Engineer: A tyrosine sits among the hydrophobic side chains of this helical site. What protein is it part of, and what is the binder?

Analyst: The target is an NR LBD domain-containing protein from Caenorhabditis, possibly just one domain of it. The binder is a nanobody.

Engineer: Here is the target sequence: MFAIPAPPVRKQLKPVISKEEYVGMKRKLRSFNNFKRHPRASRPELKVFLMAVELLYSTTDKFRQMPATQNNMDHIRGLIAKSNEFEDILIRVVLRGEKLDDVLKKNYPK

And here is the starting nanobody: QVQLQESGGGLVQPGGSLRLSCAASGRTFSDFSMGWFRQAPGKGREFVASINSNGRLTDYTDSVKGRFTISRDNAKNTMYLQMNNLKPEDTATYYCARRGLLLSLDPEEEYDHWGQGTQVTVSS

Backbone model:
């Protein structure tokens, strides 16, 4: 009677973003860099919103290397959600010329 | 990956109302802004309305202001377009779309996922 030991099972989690998602995010970084060249995007009161969006796009290489654990997935989803929230504000102020204070009062009514 | 499905289109008389729905699959609906576009035969696709992730920032093309209302229910993963006082000029295929992560000078490029469309026909 001989039991053959099972080979070690190595579970490799997929990266938290796929290769297609990575390529798409790098393409989107180019569009964001073009957006930052708009004259209204240079206003200092927009700096915090621009930096938050840039943080998401500038860390895409790290996302490719991160395994898809629940903690990593939750972290990246949070960055995506915050970036989307700030992008909505940036579009209204930069492209449509709305006043930042007016947009903030609508989006954060308190 | 999100999938978007429109419903609620149909044939309606001028002055009538329709409510379009856009059902989204997946758990990330509440993270994204959404929009409605429409395309009449032989014309380009045009922006109709948009709504941000929490529903507080909305926008409308001028021709529908006061007649159309965009809304969303994040618990149901669904966006809506209430269309009142419909006119023959509103006849089109209506598409829901999810805004991507892209900030672009071209508004249509901001949307990275599209539904298949639902037909709205306003005729006597």
């Amino acid at each position: 009677m001989f039991a053959i030991p099972a080979p070690p099972v190595r579970k490799q989690l997929k990266p938290v973003i796929s290769k297609e998602e990575y390529v798409g995010m790098k393409r989107k970084l180019r569009s964001f860099n073009n957006f930052k060249r708009h004259p209204r995007a240079s206003r200092p009161e927009l700096k915090v919103f621009l930096m938050a969006v840039e943080l998401l796009y500038s860390t895409t290489d790290k996302f490719r290397q991160m395994p898809a654990t629940q903690n990593n997935m939750d972290h990246i989803r949070g960055l995506i959600a915050k970036s989307n929230e700030f992008e909505d504000i940036l579009i209204r102020v930069v492209l449509r010329g709305e006043k930042l204070d007016d947009v903030l009062k609508k989006n954060y009514p308190k | 990956q999100v999938q978007l499905q429109e419903s609620g289109g149909g044939l309606v008389q001028p002055g009538g109302s329709l409510r379009l729905s856009c059902a989204a699959s997946g758990r990330t609906f509440s993270d994204f802004s959404m929009g409605w576009f429409r395309q009449a035969p032989g014309k380009g696709r045009e922006f109709v309305a948009s709504i941000n992730s929490n529903g507080r920032l909305t926008d409308y093309t001028d021709s529908v202001k006061g007649r159309f209302t965009i809304s969303r229910d994040n618990a149901k993963n669904t966006m809506y377009l209430q269309m009142n006082n419909l006119k023959p000029e509103d006849t089109a295929t209506y598409y829901c779309a999810r805004r991507g992560l892209l900030l672009s000078l071209d508004p249509e490029e901001e949307y990275d996922h599209w539904g298949q469309g639902t037909q709205v026909t306003v005729s006597s």

Analyst: Numbering runs sequentially along each chain, not by an antibody scheme. All structures and binding changes here are computed, not measured. Each variant is built on the best design so far, the template, and compared with it.

Engineer: How does R99->F in CDR3 alter predicted recognition of the target?

Analyst: It worsens. The arginine forms salt bridges with the target's E87 and D88, hydrogen bonds to the backbone of N84 and rests against I91. Phenylalanine keeps only the I91 contact, which suggests that this acidic patch needs a charged partner.

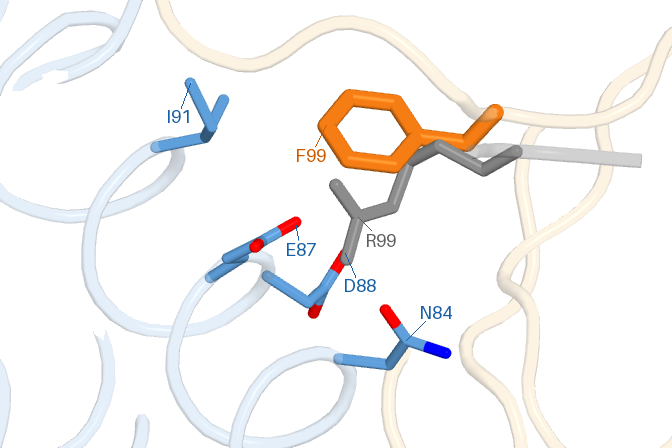
R99->F beside target N84, E87, D88 and I91, with the old side chain gray, the new one orange and target residues blue. Each close-up shows one of several predicted models, with close polar atoms joined by dashes; the discussion ignores those that don't recur across predictions.

Engineer: Does L105->I in CDR3 hurt predicted binding?

Analyst: No, it is essentially unchanged. Leucine only grazes the target's H38 and L95, and isoleucine only grazes its S31, so there seems to be little at stake. The template keeps leucine.

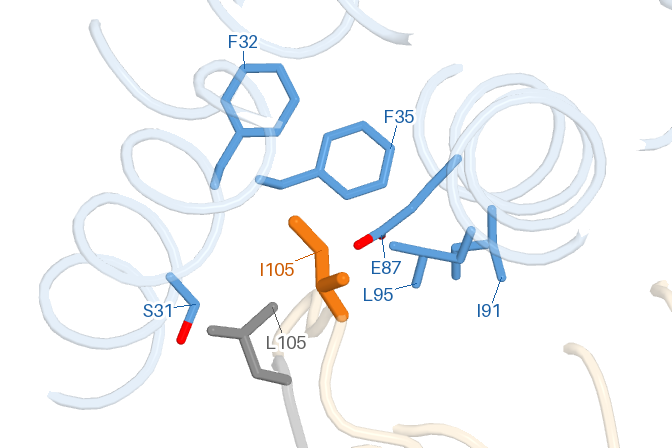
L105->I near target S31, F35 and L95, with the old binder overlaid on the new pose.

Engineer: Is the L102->M variant, also in CDR3, expected to be a poorer binder?

Analyst: No, an equivalent one. Leucine lies against the target's K28 and S31, while methionine reaches its F32, F35, E87 and L90. One set of contacts apparently substitutes for the other, and leucine stays.

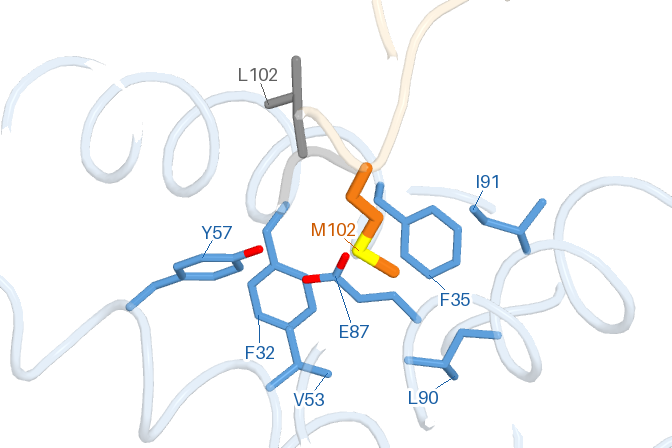
L102->M with target F32, F35, E87 and L90.

Engineer: I'm curious whether D31->P in CDR1 leaves the target bound more firmly in the model.

Analyst: Yes, more firmly. Proline keeps the backbone hydrogen bond to the target's N84 but gives up aspartate's salt bridge with R77 and its packing against R77 and A81. Elsewhere, binder R27 gains a salt bridge to target E21 and a hydrogen bond to the V16 backbone, while binder F32 and S33 lose contacts. That mixed exchange does not clearly explain the gain, though proline may stiffen the loop. This variant becomes the template.

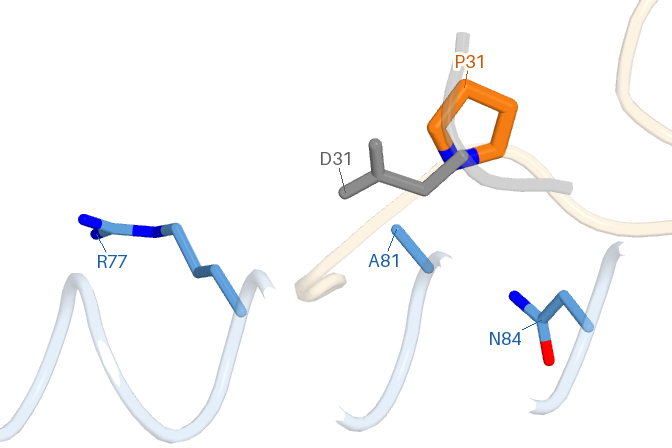
D31->P beside target R77, A81 and N84.

Engineer: What does E110->R in CDR3 do to modelled recognition?

Analyst: It improves it. Glutamate has no steady target contact, whereas arginine leans on the target's I91, and the pose shifts. Binder F32 regains target I80, binder S33 regains its hydrogen bond to D88, and the backbone of binder G100 bonds to N84, while some contacts with target E21 and M73 disappear. The benefit may come from this reseating as much as from the arginine's own contact. The mutation is carried forward.

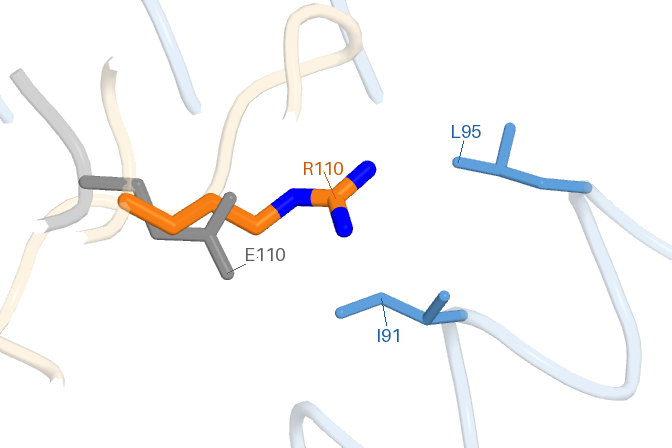
E110->R near target I91 and L95, with the old binder overlaid on the new pose.

Engineer: Is R56->M in CDR2 predicted to hurt binding?

Analyst: No, binding stays about the same. Arginine lies against the target's N107 and P109, and methionine retains P109. The positive charge appears dispensable here, but the template is unchanged.

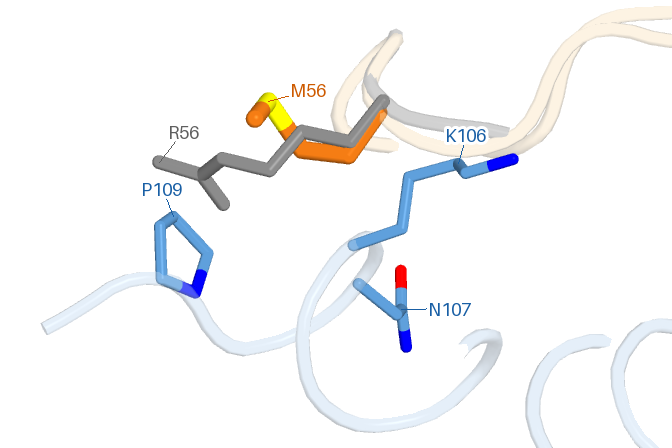
R56->M beside target K106, N107 and P109.

Engineer: Does D59->E in CDR2 make a poorer binder in the model?

Analyst: Yes, a far poorer one. Aspartate forms a salt bridge with the target's R96. Glutamate still touches R96, but the bridge is gone. The charge is the same, so the extra methylene probably carries the carboxylate out of position.

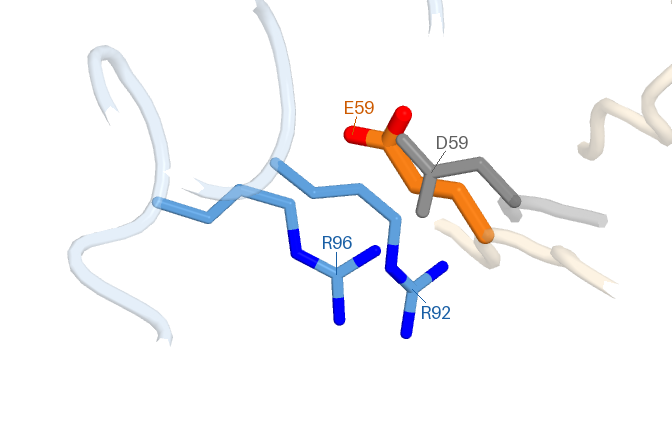
D59->E beside target R92 and R96.

Engineer: I'd like to know whether N52->S in CDR2 gives a firmer predicted hold.

Analyst: No, the hold is about as firm as before. Asparagine hydrogen bonds to the target's N107, while the shorter serine only brushes N107 and D88. Binder L57 picks up contact with D88, which may compensate. Asparagine stays.

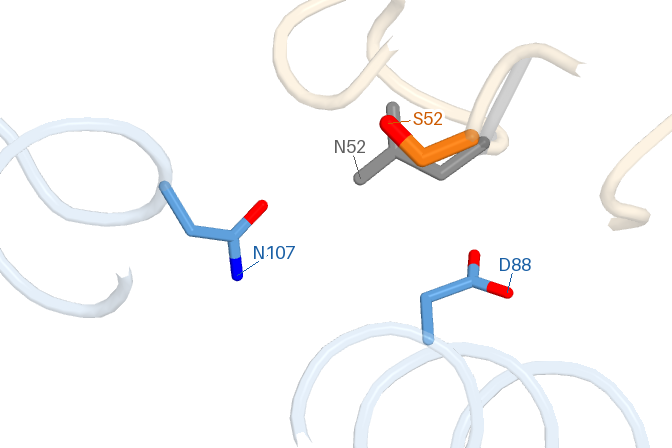
N52->S with target D88 and N107.

Engineer: How does L57->F in CDR2 change predicted recognition?

Analyst: It becomes far worse. Leucine nestles among the target's R92, V103, K106 and N107. With phenylalanine there is no reliable pose, so the new contacts are unknown. A rigid ring may simply be too large for that space.

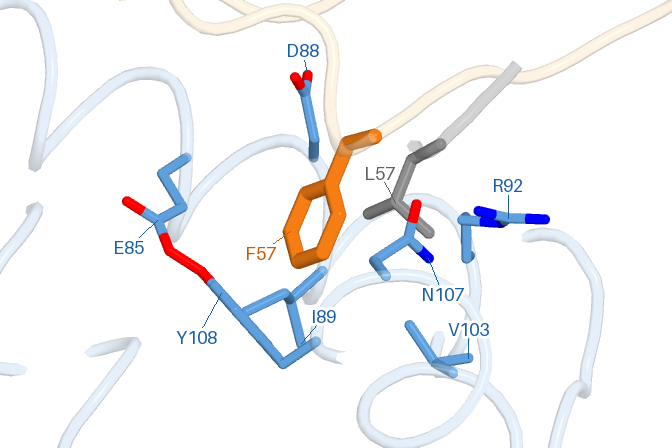
L57->F near target D88, R92, V103 and N107.

Engineer: Does S33->Q in CDR1 hurt binding in the model?

Analyst: Yes, badly. Serine sits against the target's N84, bonds to it through the backbone, and also hydrogen bonds to D88. Glutamine keeps D88 but loses N84. Binder R99 also loses its D88 salt bridge and ends up near the like-charged target K28, and binder G100 lets go of N84. The longer side chain seems to disrupt the surrounding polar network, despite new contacts made by binder L101.

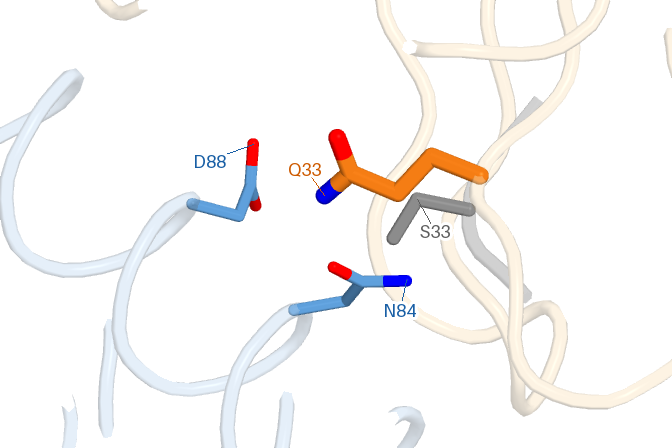
S33->Q beside target N84 and D88.

Engineer: Is the R27->K variant, in CDR1, a poorer predicted binder than the template?

Analyst: Yes, it is poorer. In this template the arginine hydrogen bonds to the target's Q70. Lysine loses that bond and settles against target R77, where the positive charges plausibly repel. Binder L102, L103 and H113 lose contacts too, so the cost may not be purely local.

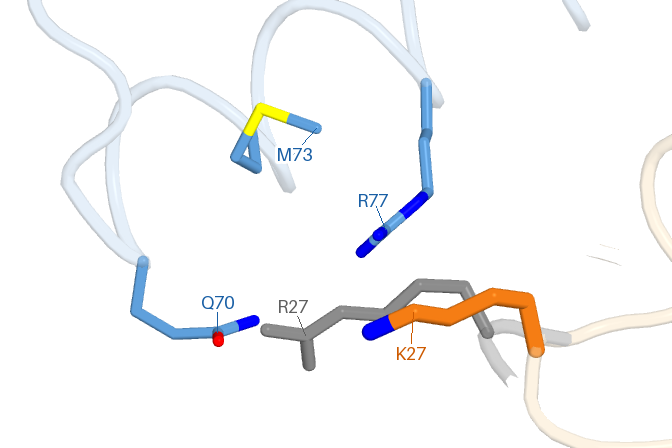
R27->K near target Q70, M73 and R77.

Engineer: I wonder whether S33->Y, back in CDR1, leaves the target more firmly bound in the prediction.

Analyst: No, far less firmly. Serine's bonds with the target's N84 and D88 give way to a pose too uncertain to interpret. Taken with the glutamine variant, this suggests that the position has room only for a small side chain.

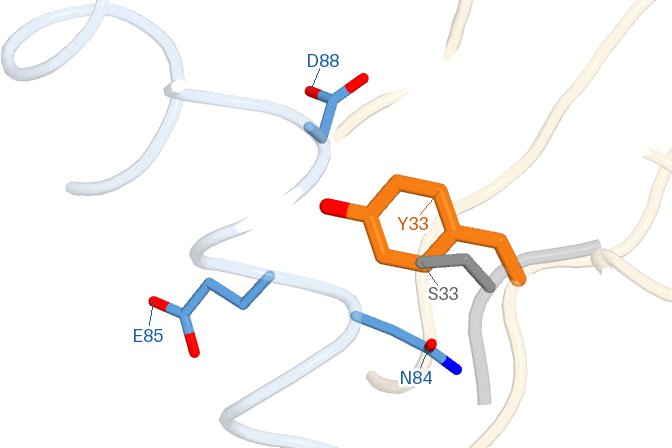
S33->Y near target N84, E85 and D88.

Engineer: How does L101->M in CDR3 affect computed recognition?

Analyst: Recognition improves. Leucine contacts the site's tyrosine, target Y57, along with T60 and I80. Methionine keeps these and also reaches the target's L56 and S83. Its longer, flexible, unbranched chain probably fills this largely hydrophobic pocket more completely. This variant is the new template.

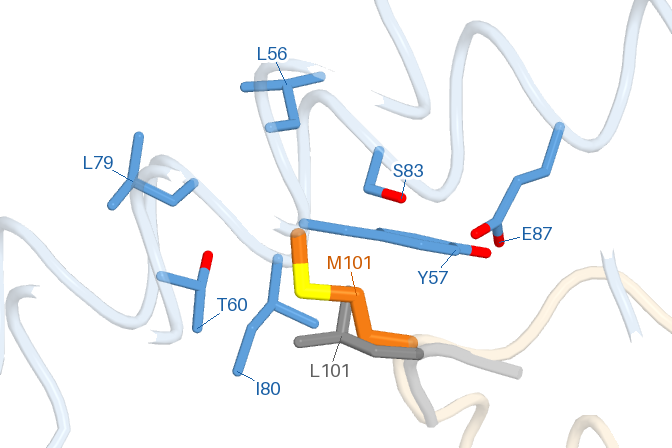
L101->M among target L56, Y57, T60, I80 and S83.

Engineer: Is L103->F in CDR3 expected to hurt binding?

Analyst: Yes, severely. Leucine fits against the target's F32, F35, E87 and I91, with a backbone hydrogen bond to Y57. Phenylalanine keeps all of that and adds packing against Y57. However, binder S33 loses target N84 and binder M101 loses target T60. The bulkier ring seems to make its extra contact by unseating other parts of the interface.

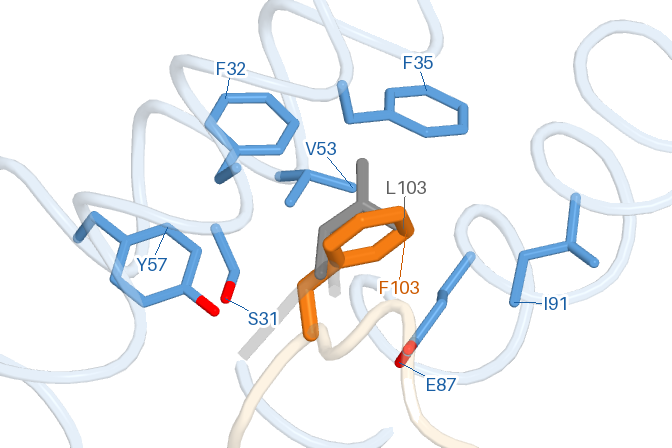
L103->F among target F32, F35, Y57, E87 and I91.

Engineer: And is L103->Q a poorer binder in the model?

Analyst: Yes, much poorer. Glutamine hydrogen bonds to the target's E87 and, through its backbone, to S31, but abandons F32, F35, I91 and the bond to Y57. Binder S33 again loses N84, and binder M101 changes partners, losing target L56. Together, these variants suggest that the position needs both leucine's size and its hydrophobicity.

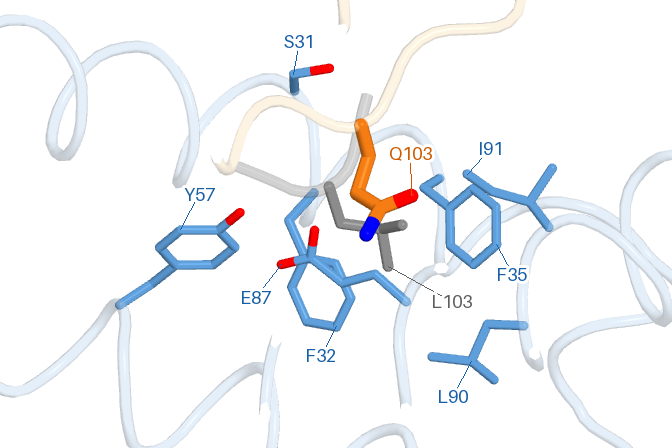
L103->Q near target S31, F32, F35, E87 and I91.

Engineer: I'm curious whether S53->R in CDR2 tightens the predicted hold on the target.

Analyst: No, it holds about as firmly. Neither serine nor arginine makes a lasting target contact, which probably explains the indifference. Serine stays.

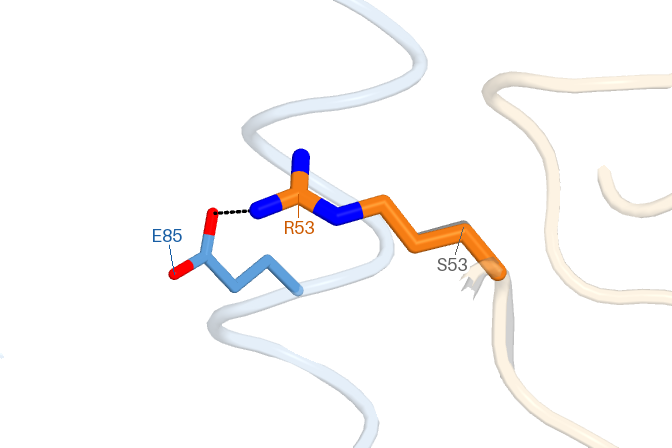
S53->R near target E85.

Engineer: Which design comes out best overall?

Analyst: The one carrying D31->P, E110->R and L101->M. It is predicted to bind far better than the starting nanobody, and its modelled interface is confident.

Its sequence is: QVQLQESGGGLVQPGGSLRLSCAASGRTFSPFSMGWFRQAPGKGREFVASINSNGRLTDYTDSVKGRFTISRDNAKNTMYLQMNNLKPEDTATYYCARRGMLLSLDPEERYDHWGQGTQVTVSS

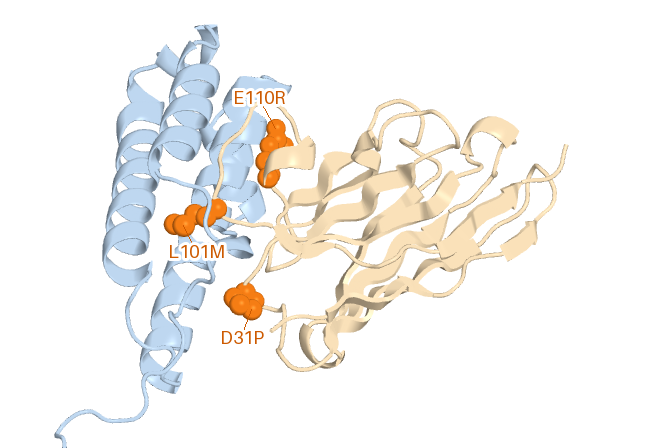
The final complex, with the target pale blue, the binder pale orange and side chains that differ from the start shown as orange spheres.

Engineer: So what does this target want from a binder?

Analyst: The predictions favor well-fitted hydrophobic side chains in CDR3: methionine at 101 for the pocket around target L56, Y57 and I80, and leucine at 103 against target F32, F35 and I91. Beside them, they favor arginine at binder 99 for the acidic E87 and D88, and a small serine at binder 33 for N84 and D88. In CDR2, they favor leucine at 57 near target V103 and the short aspartate at 59 for target R96.

Binder P31 and R110 also help in the model, perhaps through loop shape and seating, while binder positions 52, 53, 56, 102 and 105 tolerate the mutations tried. The changes to avoid in the binder are extra bulk at 33, 57 or 103, a polar side chain at 103, and loss of the charge at 99. Even keeping the charge is no guarantee, since glutamate at 59 and lysine at 27 are both predicted to weaken binding.